# Changing a minibinder against a Candidatus Nealsonbacteria endonuclease

The target is an endonuclease from Candidatus Nealsonbacteria, possibly a single domain of it.

Target sequence: MKEKLNVAREKLLGLYGIGPETADTILLYALDRPTFVIDAYTQKLVKKEKIAKNLEYNYLKQLFEENLPKDTILFQSFHTLIIVDQKGREGSMMRIV

Starting binder sequence: MSSLLKIFEEFMKRKIDPEEPIEFVREGVREEIKKVLEHLADLARRSKDPEKNKELIDFLEELLEEMDEEYEEYKRRRRRR

Co-folded model of the target and the binder:
């Protein structure tokens, strides 16, 4: 998508069955756009490390994006490593919806 | 800012190479989400008034093409390591 990230994200969110986590997963991993993905494992890390009490998707997404360099590889690496850390070494990645 | 970045840097010091899990996510995204998007495009084409769905169909087709292009580029970059 050649459009601005926010416009592309809004179009994805308009698709039936596509929520914020799925939209951001597509943008980050399939289209290599620098947008952070929040999932249950992200929320577990945030609670464990006492980073924030608010676990709402958009709040956490903004928190991560404002406090990390805006870099696609870094976002992919951190999101993935959070999953591995919270699940141990099995790394199940099949929950997109 | 430095708190989240410090946590990330601590994770990167571990023995776990993030590239393998990243490839696993890309394969999952390609396999599952691409199928969902293809079904949405097919439904839009088969609707009662497909002319009203033209913008949606064009968007989905462009998105699917870009996903394929980025995937091929990603595979080329990974093999250079």
């Amino acid at each position: 998508m050649k459009e601005k990230l926010n416009v592309a994200r809004e179009k994805l969110l308009g698709l039936y069955g596509i929520g914020p986590e799925t939209a951001d997963t597509i943008l980050l991993y399939a289209l290599d756009r620098p947008t952070f993905v929040i999932d249950a494992y992200t929320q577990k890390l945030v609670k464990k490390e006492k980073i924030a009490k608010n676990l709402e998707y958009n709040y956490l997404k903004q928190l991560f994006e404002e406090n990390l360099p805006k870099d696609t590889i870094l976002f992919q690496s951190f999101h993935t490593l959070i999953i591995v850390d919270q699940k141990g070494r099995e790394g199940s990645m099949m929950r997109i919806v | 800012m430095s708190s989240l970045l410090k946590i990330f840097e601590e994770f990167m010091k571990r023995k776990i190479d993030p590239e393998e899990p990243i490839e696993f996510v890309r394969e999952g995204v390609r396999e599952e989400i691409k199928k969902v998007l293809e079904h949405l495009a097919d439904l839009a084409r088969r609707s009662k008034d497909p002319e009203k769905n033209k913008e949606l169909i064009d968007f989905l087709e462009e998105l699917l093409e870009e996903m394929d292009e980025e995937y091929e580029e990603y595979k080329r970059r990974r093999r250079r390591r």

All structures and outcomes below are computed predictions, plausible but untested by experiment.

## 1. F11V

How does F11V, in the binder's first helix, compare with the starting design?

Result: The candidate underperforms in silico, so the starting design remains the template, meaning the best design so far. Binder F11 lies against target F78, L81, I82 and D85, while valine reaches only L81. The shorter side chain probably leaves this largely hydrophobic patch underfilled.

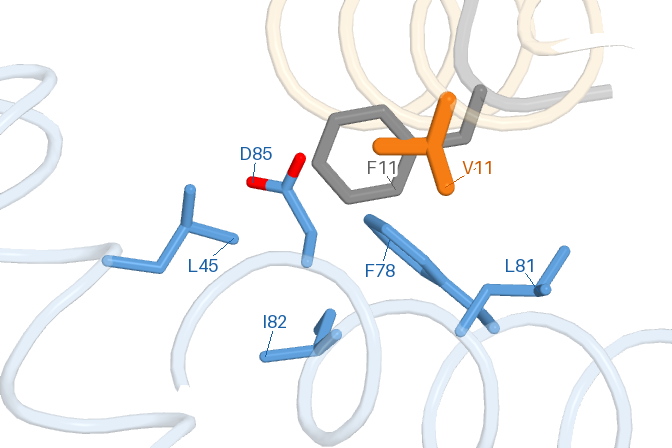
F11V beside target F78, L81, I82 and D85, with the old side chain gray, the new one orange and target residues blue. Here and below, any dashes link polar atoms that lie close in one sampled model; only those that persist from model to model count as bonds in the text.

## 2. V25M

What does V25M do in the binder's second helix?

Result: It ranks higher and becomes the template. Both side chains touch target Y29, so no new partner explains the gain. The longer, flexible methionine may fit the aromatic ring better.

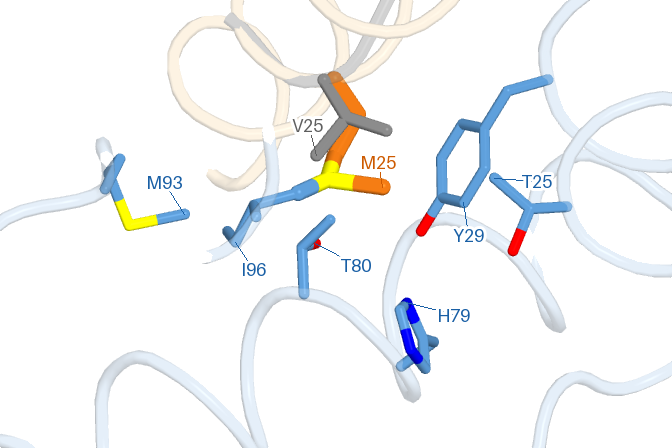
V25M with target T25, Y29, H79 and T80.

## 3. S2P, F11L, I22N, E23D

What follows when S2P, F11L, I22N and E23D are combined?

Result: The predicted loss is large, and the template stays. Proline at the binder's N-terminal loop gives up serine's hydrogen bond to the target N67 backbone. Binder N22 trades contact with target Q76 for a hydrogen bond to S77. Binder L11 keeps phenylalanine's partners, and position 23 has no steady partner either way. This candidate alone cannot assign blame.

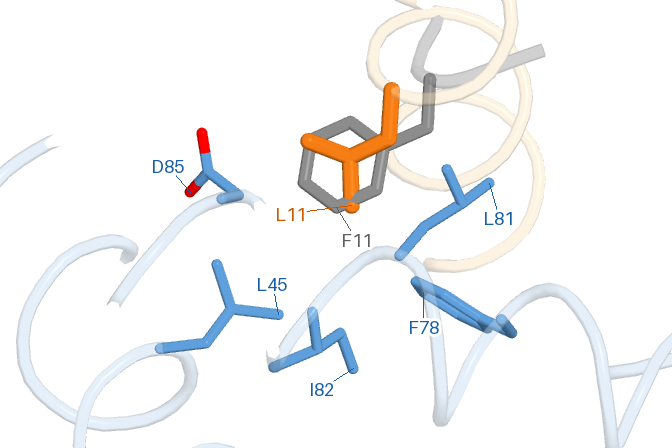
F11L with target F78, L81, I82 and D85.

## 4. M67T

How does the binder's third helix take M67T?

Result: The candidate ranks far lower and is dropped. Threonine still touches target A30, but elsewhere binder I16 and P18 lose target L81, and P18 also loses S77. A short, polar, branched residue may support the helix poorly and shift the binder's seating.

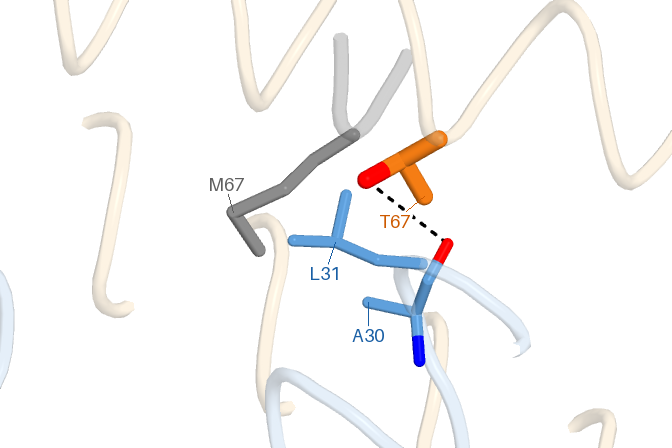
M67T with target A30 and L31.

## 5. S2K, F11L, R26K, E51K

What is the joint effect of S2K, F11L, R26K and E51K?

Result: The prediction is about level, and the template is kept. Binder K2 loses the hydrogen bond to target N67. Binder K26 still touches target Y29 but lacks arginine's bond to its backbone and salt bridge to target D32. Binder L11 retains the old contacts, and position 51 makes no lasting ones. Gains and losses could be cancelling.

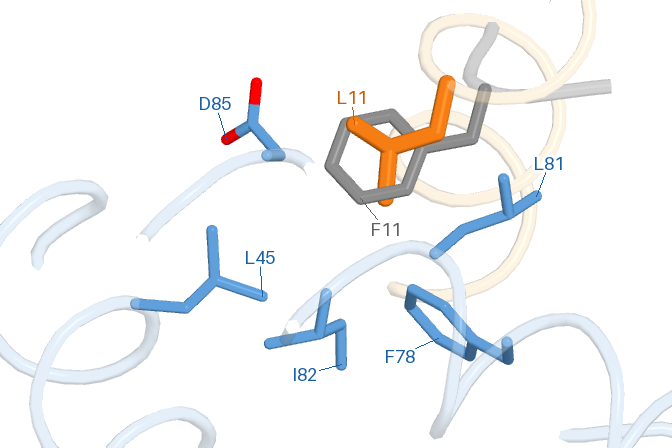
F11L with target L45, F78, L81 and I82.

## 6. I22N

What does I22N, in the binder's second helix, do alone?

Result: It comes out far behind in the prediction and is discarded. Asparagine keeps contact with target Q76 and adds hydrogen bonds to S77 and T80, while binder P18 loses target L81. The new bonds may not repay the cost of shielding an amide from water. This change could account for candidate 3's loss.

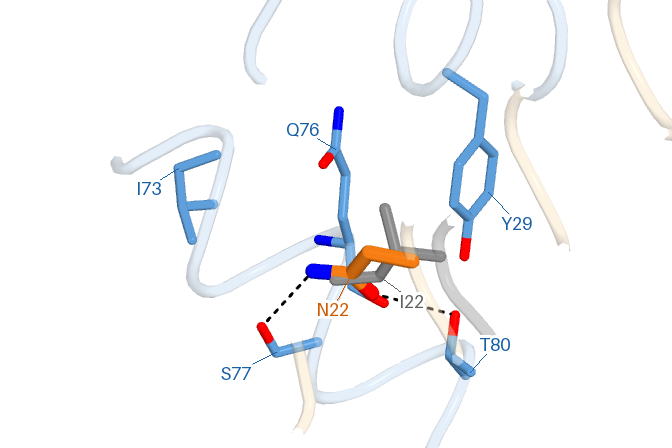
I22N with target Q76, S77 and T80.

## 7. S3K, F8Y, M25I, E32S

How do S3K, F8Y, M25I and E32S fare together?

Result: The candidate is predicted to bind more weakly, so the template holds. Binder K3 gains a hydrogen bond to the target E49 backbone, while Y8 keeps target L74 and F78 but loses S77. Binder I25 still meets target Y29, and binder position 32 stays unengaged. The added hydroxyl or the lost methionine might be responsible, but neither is isolated.

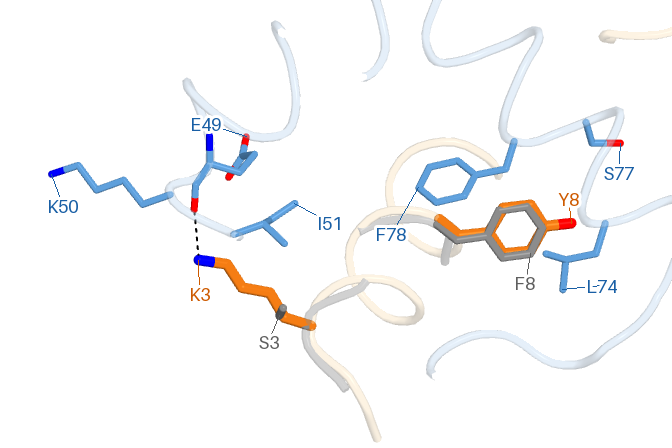
F8Y and S3K with target E49, I51, L74, S77 and F78.

## 8. R26K

What happens with only R26K, in the binder's second helix?

Result: This change outperforms the template in silico and is carried forward. Here lysine, like arginine, touches target Y29, hydrogen-bonds to its backbone and forms a salt bridge with target D32. The positive charge suits that acidic neighbour, but the unchanged contacts do not explain the gain.

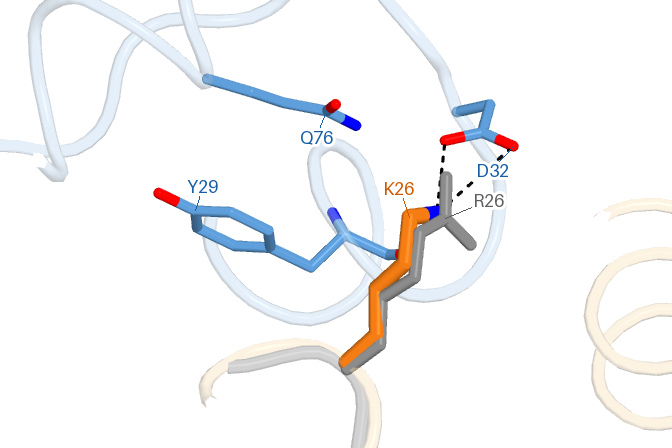
R26K with target Y29, D32 and Q76.

## 9. F11L

How does the binder respond to F11L alone?

Result: The ranking hardly moves, and the template keeps F11. Leucine reaches target F78, L81, I82 and D85, as phenylalanine does. Read alongside valine's loss, this suggests that the position needs hydrophobic reach more than an aromatic ring.

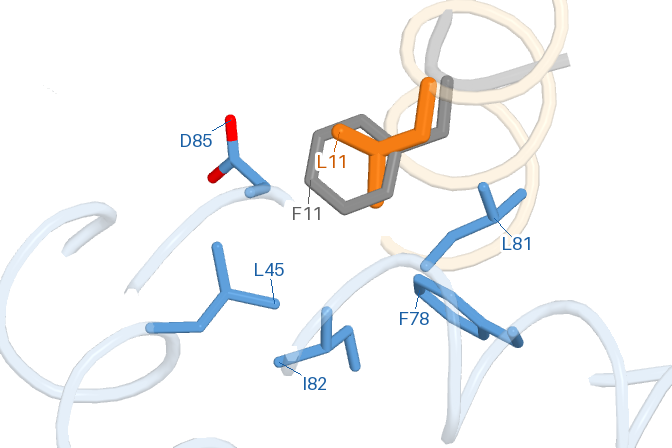
F11L with target F78, L81, I82 and D85.

## 10. F8V, M12I, I22P, V29P

What comes of F8V and M12I in the first helix, with I22P and V29P in the second?

Result: The candidate ranks far lower and is set aside. The model cannot place it reliably, so its contacts are unknown. Valine removes the ring that meets target L74, S77 and F78, and the prolines could distort the binder's second helix. Either might contribute.

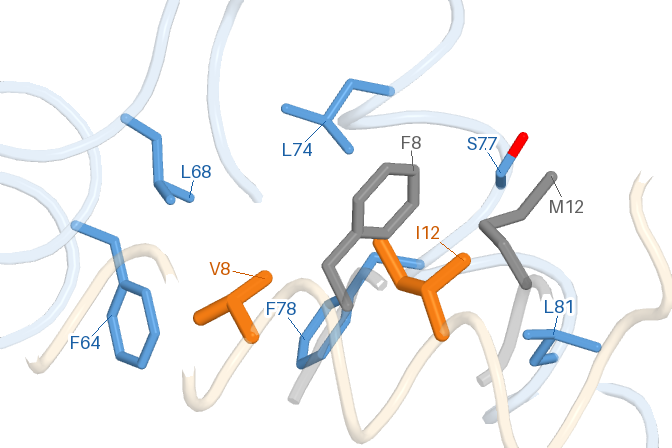
F8V and M12I with target L74, S77, F78 and L81.

## 11. F11P, F59N, L63F, E70Q

Where does F11P rank when joined by F59N, L63F and E70Q in the third helix?

Result: It falls far behind in the prediction, with no dependable binding arrangement, and the template stands. In the template, binder F59 covers target K11, L12 and L15, while L63 and E70 touch target L31. Losing the hydrophobic ring at 59 and putting proline in the first helix are plausible, inseparable causes.

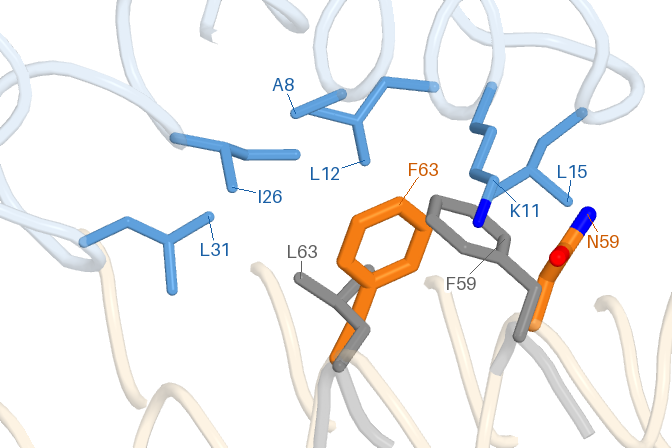
L63F and F59N with target K11, L12, L15 and L31.

## 12. L63A

What is the effect of L63A in the binder's third helix?

Result: The two designs rank about equally, and L63 stays. Alanine only grazes target L31, which leucine contacts firmly. Binder K26 loses its polar bonds, but binder V29 gains target I26 and L40 gains target L15. These shifts may compensate, making bulk at 63 dispensable here.

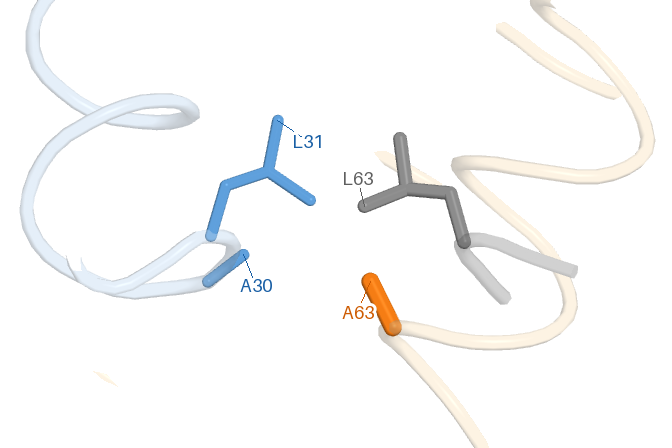
L63A with target A30 and L31, the old binder overlaid on the new pose.

## 13. I22A, M25K, L40K, E66R

How does the combination of I22A, M25K, L40K and E66R compare?

Result: It brings a large predicted loss and no trustworthy placement, leaving the template unchanged. The changes shrink the binder's side chain at target Q76 and put positive charges where the template faces target Y29, L15 and L31. Lost hydrophobic contact may matter, but no single change can be blamed.

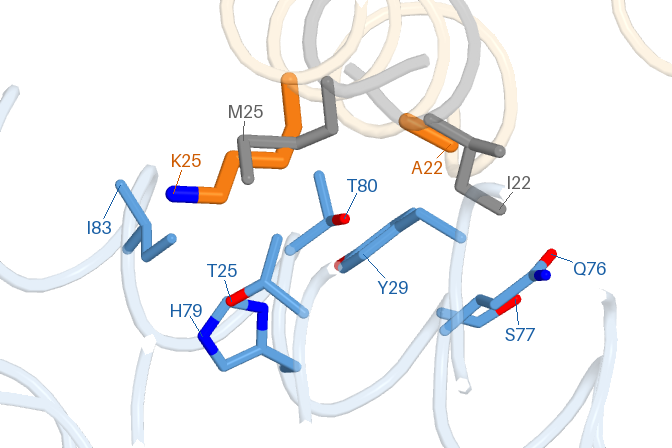
M25K and I22A with target Y29, Q76, S77 and T80.

## 14. F8Q, E23D, V29M, S47Q

What do F8Q, E23D, V29M and S47Q produce together?

Result: The candidate underperforms badly in silico and is not kept. Binder Q8 sets a polar amide against target L68, L74 and F78, and L4 loses target I51 and L63. Binder M29 makes firmer contact with target T25, Y29 and A30, while positions 23 and 47 lack steady partners. Glutamine among hydrophobic residues is the likeliest cause, though unproven.

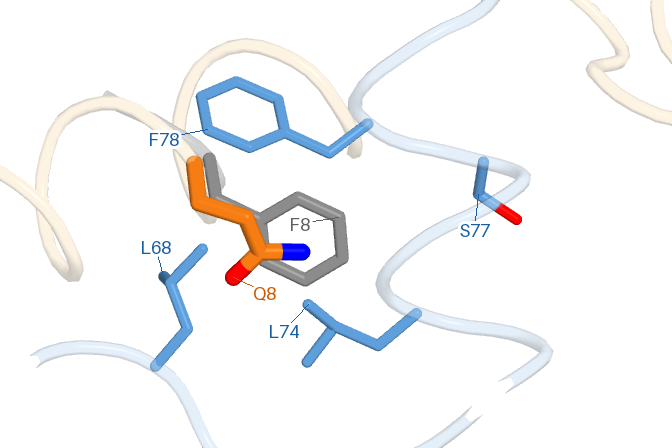
F8Q with target L68, L74, S77 and F78.

## 15. P21A, V29L, E32D, L40K

How does the binder's second helix take P21A, V29L, E32D and L40K?

Result: The set comes out ahead in the prediction and becomes the template. Binder L29 rests against target T25 and Y29, which valine only brushes. Binder K40 lays its chain along target L15 and hydrogen-bonds to the Y16 backbone. Binder A21 keeps proline's contact with target T80, and binder D32 has no steady partner. Positions 29 and 40 offer plausible explanations, but credit belongs to the group.

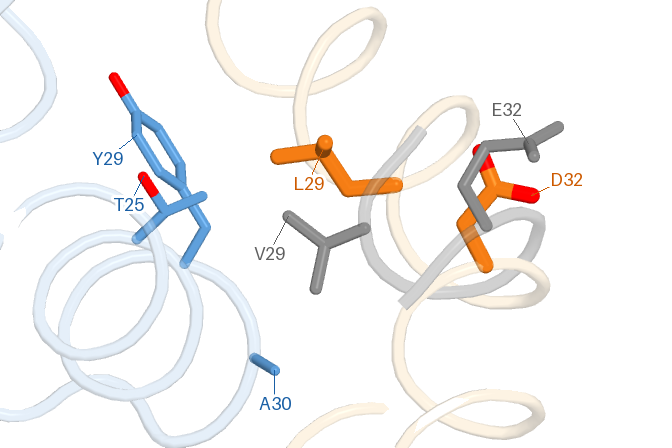
V29L and E32D with target T25, Y29 and A30.

## 16. L5A, V36L, E62H, E70N

What results from L5A, V36L, E62H and E70N, spread over the binder's three helices?

Result: The candidate is predicted to bind more tightly, and all four changes are kept. Binder L36 makes fuller contact with target I18 than valine does. Binder N70 gives up glutamate's salt bridge to target K2, but removes a negative charge near target D32 and hydrogen-bonds to the L31 backbone. Binder A5 loosens contact with target L68, and H62 has no steady partner. Better filling and less repulsion may both help.

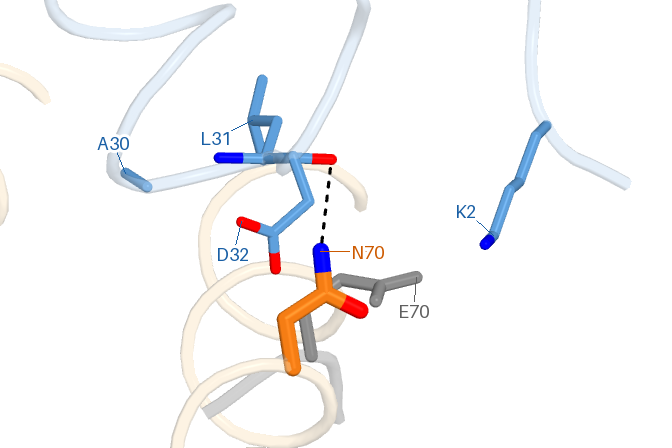
E70N with target K2, A30, L31 and D32.

## What the predictions favor

Candidate 16 is the best overall and ranks far above the start in silico. It carries L5A, P21A, V25M, R26K, V29L, E32D, V36L, L40K, E62H and E70N.

Final binder sequence: MSSLAKIFEEFMKRKIDPEEAIEFMKEGLREDIKKLLEHKADLARRSKDPEKNKELIDFLEHLLEEMDENYEEYKRRRRRR

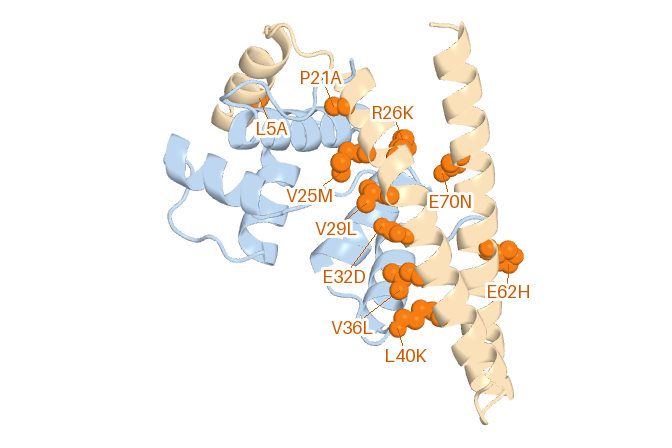
The final complex, with the target pale blue, the binder pale orange and side chains that differ from the start as orange spheres.

The predictions favor large hydrophobic side chains against the target's L74, F78, L81 and I82: phenylalanine at binder 8, and phenylalanine or leucine at 11. Isoleucine is preferred to asparagine at binder 22, beside target Q76 and S77. Methionine suits binder 25, against target Y29, and binder 67, against target A30. Binder F59 covers target L12, though it is never tested alone, while position 63 tolerates alanine.

Near target D32, the predictions favor lysine at binder 26. With support only from grouped changes, they also favor neutral asparagine at binder 70, leucines at 29 and 36, and lysine at 40, which reaches the target Y16 backbone.

They argue against valine at binder 11, asparagine at 22 and threonine at 67. Less certainly, they discourage small or polar residues at 8 and new prolines within helices. Extra hydrogen bonds alone do not ensure a predicted gain when they come at the expense of a hydrophobic side chain.